Changing a minibinder at its interface with a plant protein

The target was a putative gamma-glutamylcyclotransferase from Pentapetalae: MEACNVFVYGTLIADDVVRILLKRVPPSSPAILHGYHRFSIKGRVYPAILPVDKKSVTGKVLMGITGRELDILDAFEDVEYERRDVEVALVESSEKLQAAVYVWGNSSDPDLHGEWDFEISCSARYSSIFHLCFKHEGMEEESHRGIPHNDSGFQGGA

The starting binder, 92 residues long, was: SYERMVERLRELFQEMIQVIKDELAELRKELAANPGDEEIEALINGFEKMLEVAQEYFAKFEAAVANGESLKTLFDISYEGIVNMLKQPPKV

The site centred on a helical stretch of the target, with nonpolar I129, L132 and M139 among polar neighbours such as R125 and H136. Nearby lay the target's I20, F76 and a loop around V45. The binder met this surface with three helices and a C-terminal tail.

All structures were computed, and each change in binding reflects how a structure prediction model rated that variant's interface, with nothing measured. Each round was compared with the reference, the best design up to that point.

Round 1 made F75D, Y79E and L86K in the binder's third helix. F75 had rested against the target's H136, M139, E140 and S143, while Y79 and L86 both touched target I20. When these mutations went in, predicted affinity fell, and the start remained the reference. The model could not place the variant reliably. Three charges replacing large, greasy side chains probably suited this surface poorly, though their effects could not be separated.

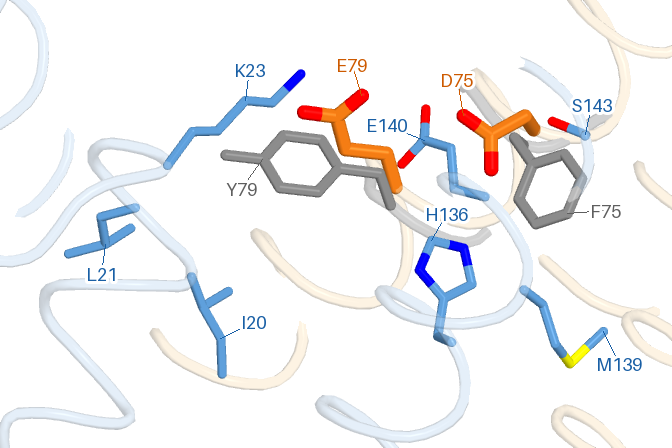
F75D and Y79E near target I20, K23, H136 and M139, with old side chains gray, new ones orange and target residues blue. Throughout, dashed lines are the polar contacts of just the one model drawn; the text counts only contacts that most of the models share.

Round 2 made E39N in the second helix, where the glutamate had only grazed target H113. With E39N, the modelled complex seemed more tightly bound, and this became the reference. The asparagine lay against target I120, and binder L27 and F47 gained contacts with target R125 and I129, although binder E38 lost its salt bridge to target K42. A shorter, neutral side chain may have settled more easily beside the nonpolar isoleucine.

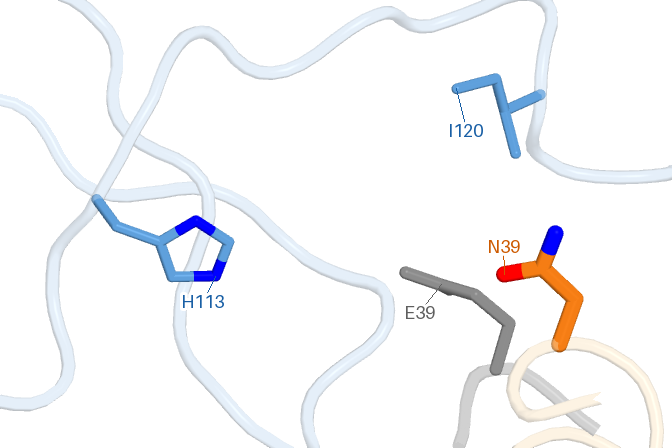
E39N with target H113 and I120.

Round 3 combined E15F, at a first-helix position touching target L132, with F75L, in the patch around target M139. Following these mutations, the binder was expected to bind far less tightly, and both were dropped. No dependable pose emerged. Leucine may have covered too little of the surface under the old ring, but the bulky new F15 could equally have been responsible.

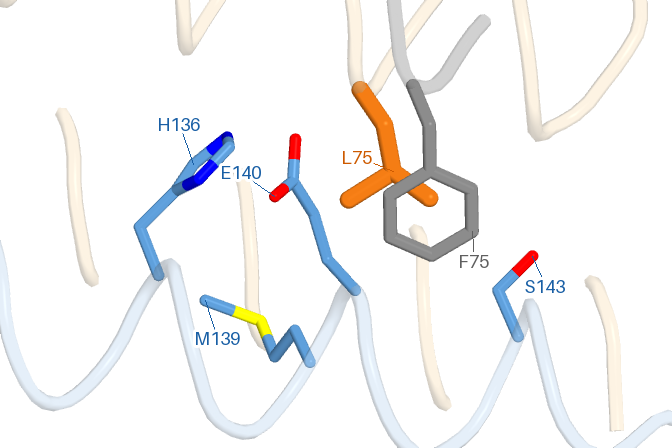
F75L with target H136, M139, E140 and S143.

Round 4 paired E30D with F47Y. Binder E30 had formed a salt bridge with target R125, and F47 had nestled against the target's R125, Y126 and I129. Putting in this pair lowered predicted affinity sharply, so the reference stood. The variant's position was uncertain. Both changes look conservative, but aspartate has less reach than glutamate, and tyrosine's hydroxyl is costly to bury without a partner. Either might have mattered.

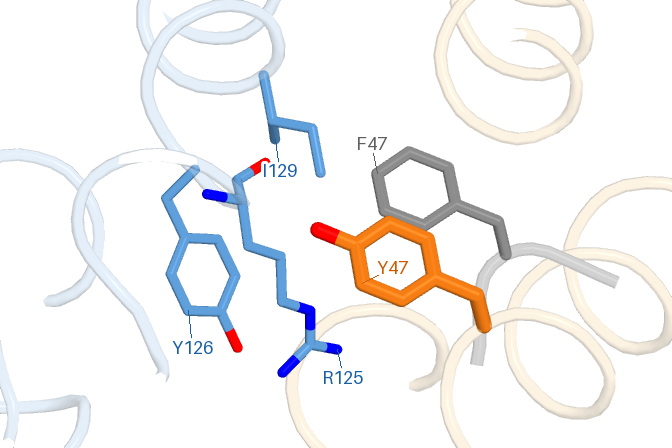
F47Y with target R125, Y126 and I129.

Round 5 made L27M, A42R and V83A, one in each helix. The old residues had respectively touched target R125, brushed target V45 and leaned on target L21. With all three, the computed complex seemed much more loosely bound, and none was kept. Without a trustworthy pose, the cause stayed open. A long cation near target R44 and lost packing at binder position 83 were both plausible.

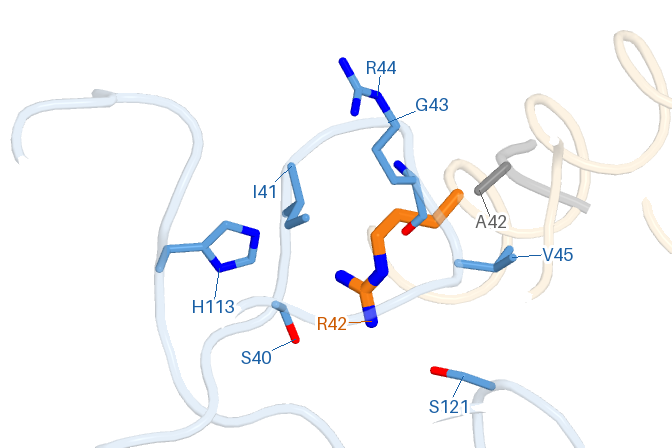
A42R with target G43, R44 and V45.

Round 6 made V92K at the binder's last residue, whose backbone had hydrogen-bonded to that of target T11. Following V92K, the binder was predicted to hold the target more tightly, and the lysine was carried forward. It made only glancing contact with target R44, and the T11 bond was gone, while binder L43 regained a contact with target R125. These contacts did not readily explain the gain.

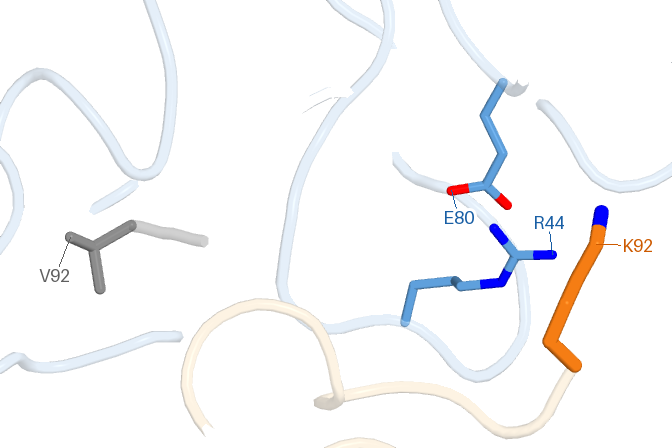
V92K with target R44 and E80.

Round 7 combined L12S and I82L. Binder L12 had sat among the target's L132, K135 and H136, and I82 against its C133 and H136. When both were introduced, predicted affinity fell steeply, and they were discarded. L82 kept the same partners, whereas S12 retained only H136, now with a hydrogen bond. Binder M16 also lost target I129. The small polar serine probably left a hydrophobic patch underfilled, although I82L may have contributed.

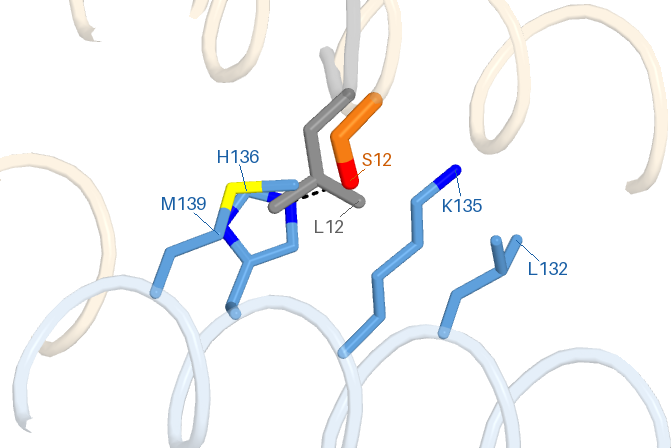
L12S with target L132, K135, H136 and M139.

Round 8 made K91R in the tail, where the lysine had just skimmed target R44. With K91R, the modelled complex seemed about as tightly bound, leaving the reference unchanged. The arginine formed a salt bridge with target E80, and its backbone hydrogen-bonded to target T11. On a presumably mobile tail, such bonds may have done little more than repay the cost of shedding water and holding still.

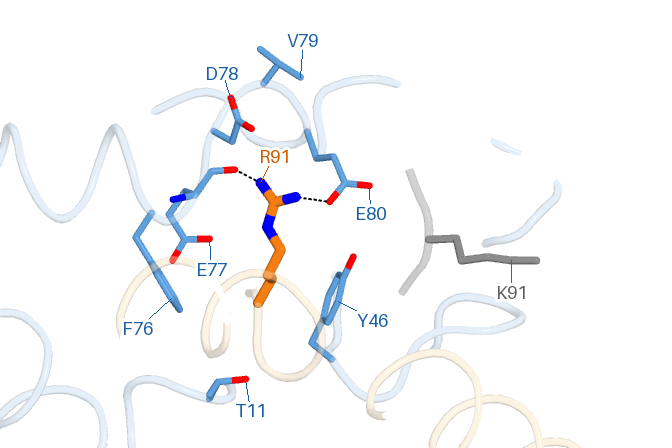
K91R with target T11, Y46 and E80.

Round 9 made L12M alone, replacing the leucine that touched target L132, K135 and H136. Following L12M, the binder was expected to bind much less tightly, so leucine stayed. Methionine reached only H136. Binder M16 and S78 lost packing against target I129 and H136, despite a new salt bridge from binder E15 to target K135. Being hydrophobic was apparently not enough here, and the flexible, unbranched chain may have had the wrong shape.

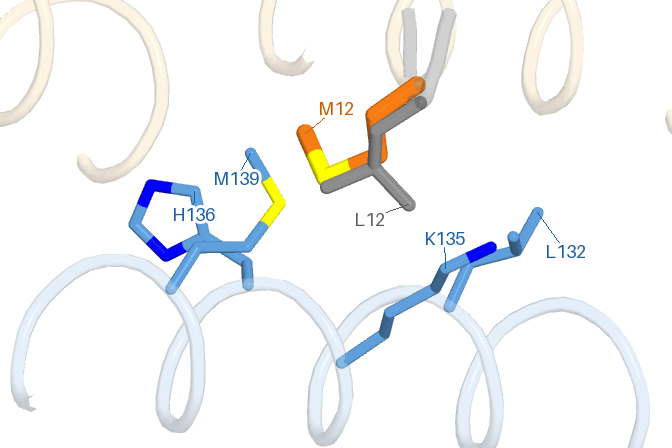
L12M with target L132, K135, H136 and M139.

Round 10 made L43Q and Q88G. Binder L43 had lain against target V45 and R125, while Q88 had no lasting partner on the target. When these went into the binder, predicted affinity rose, giving a new reference. Q43 hydrogen-bonded to target R125, and G88 lightly touched target Y46. An amide suits an arginine neighbour, and glycine may have let the tail turn more freely, but neither was tested alone.

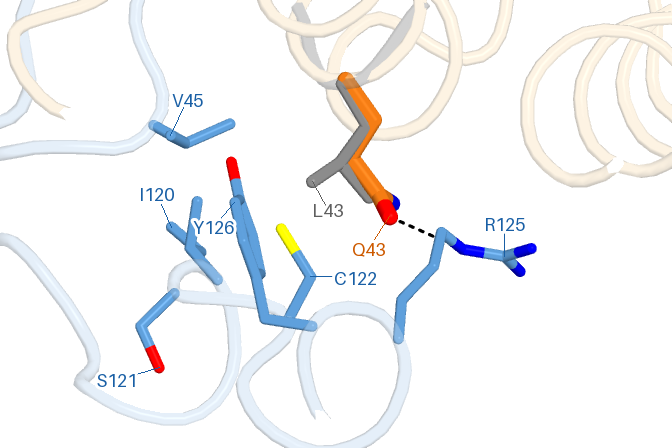
L43Q with target V45, R125 and Y126.

Round 11 made E30H, A42I and L71F. Binder E30 had paired with target R125, A42 had sat against target G43 and R44, and L71 had made no consistent target contact. With this trio, the computed complex seemed far more loosely bound, and the reference was retained. No reliable placement was found. Histidine would give up the salt bridge and isoleucine could crowd the target's loop, though F71 might also have disturbed the binder's fold.

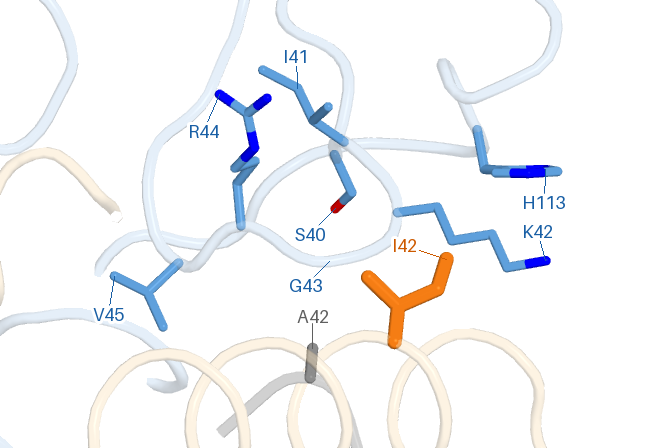
A42I with target G43, R44 and V45.

Round 12 made Y79I. The binder's tyrosine had hydrogen-bonded to the backbone of target L21 and rested against target K23. Following this mutation, the binder was predicted to bind far less tightly, and it was set aside. The model settled on no convincing arrangement. Isoleucine lacks both the long ring and the hydroxyl, so the position probably needed tyrosine's reach, its hydrogen bond or both.

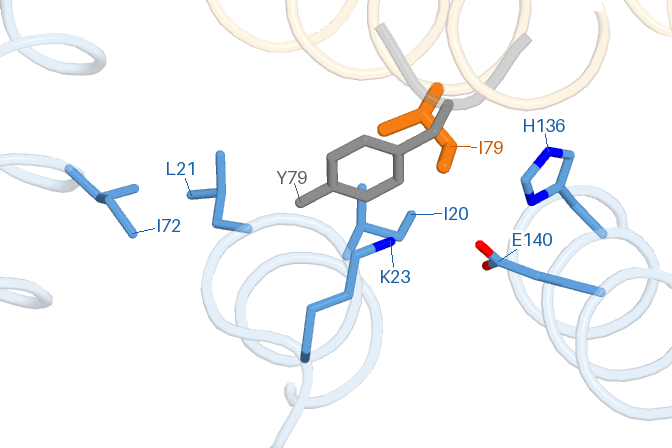
Y79I with target I20, L21 and K23.

Round 13 tried L86K by itself, at a leucine that touched the target's I20 and F76. Putting lysine there cut predicted affinity drastically, so the reference held. The pose was again uncertain. A charge between two hydrophobic side chains would probably lose its water without finding a partner, which may also have contributed to the result of round 1.

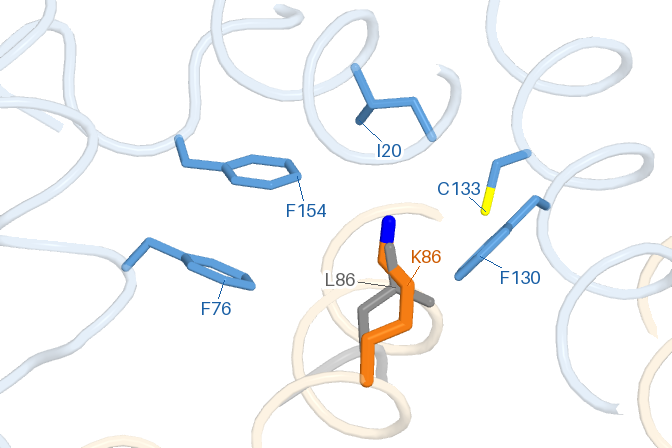
L86K with target I20, F76, F130 and C133.

Round 14 made L12I, at the leucine beside target L132, K135 and H136. With L12I, the modelled complex seemed roughly as tightly bound, and the reference kept leucine. Isoleucine touched target K135 and M139 instead. Taken with serine and methionine, this suggested that a branched hydrophobic side chain mattered more than its exact partners.

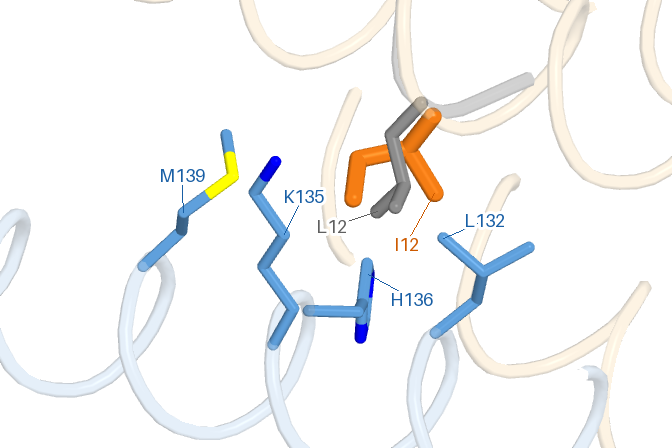
L12I with target L132, K135, H136 and M139.

Round 15 made P90A, K91R and K92V, the last restoring the original valine. Binder P90 had grazed target R44, K91 had touched target V79 and E80, and K92 had lacked a stable contact. Following these mutations, the binder was predicted to bind far more tightly, and all three were kept. A90 met target V17. R91 lay among the target's Y46, F76, E77 and Y81, formed a salt bridge with its E80, and hydrogen-bonded to its T11 and E77. V92 tucked against target Y9, P47 and Y81, making backbone hydrogen bonds with Y9 and G10. Removing proline may have let the tail seat itself. Since K91R alone had changed little, and valine had earlier fared worse than lysine, the gain probably depended on the combination and its context.

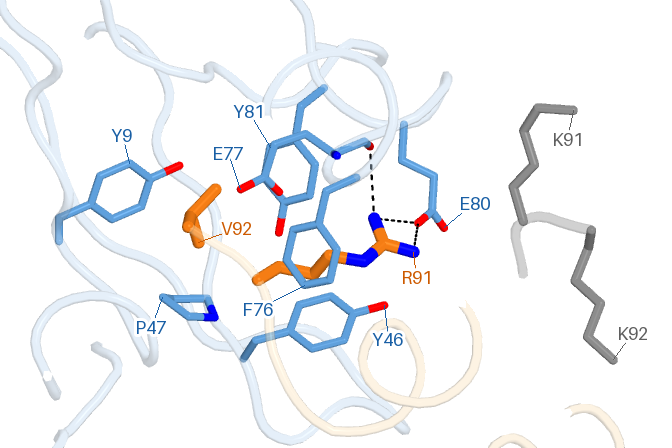
K91R and K92V with target Y9, Y46, E77, E80 and Y81.

This last design was the best overall, with a confidently modelled interface and predicted binding far above the start. It carried E39N, L43Q, Q88G, P90A and K91R: SYERMVERLRELFQEMIQVIKDELAELRKELAANPGDENIEAQINGFEKMLEVAQEYFAKFEAAVANGESLKTLFDISYEGIVNMLKGPARV

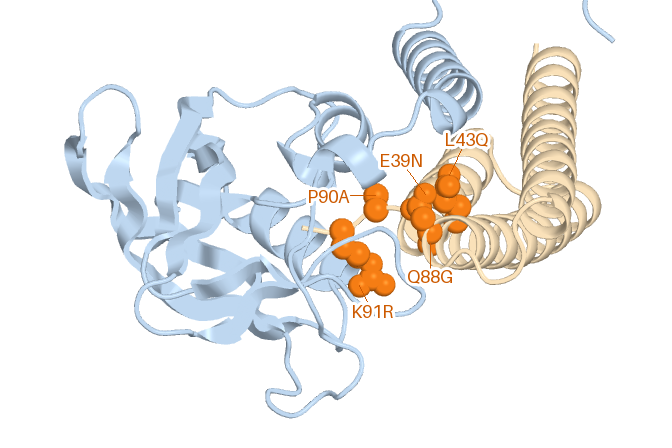
The final complex, with the target pale blue, the binder pale orange and side chains that differ from the start as orange spheres.

The predictions favored a hydrophobic centre with well-matched polar edges. On the binder, that meant leucine or isoleucine at 12 beside target K135, tyrosine at 79 reaching the backbone of target L21, and leucine at 86 against target I20 and F76. Binder F47, F75 and E30 also looked worth keeping, as did a small residue at 42, though these were changed only alongside other mutations. Neutral amides suited binder positions 39 and 43, near target I120 and R125. The favored tail had G88, A90, an arginine at 91 paired with target E80, and a valine at 92 against target Y9 and Y81. The predictions argued against putting charge on the hydrophobic face, removing its aromatic rings, or assuming that a similar side chain would fit just as well.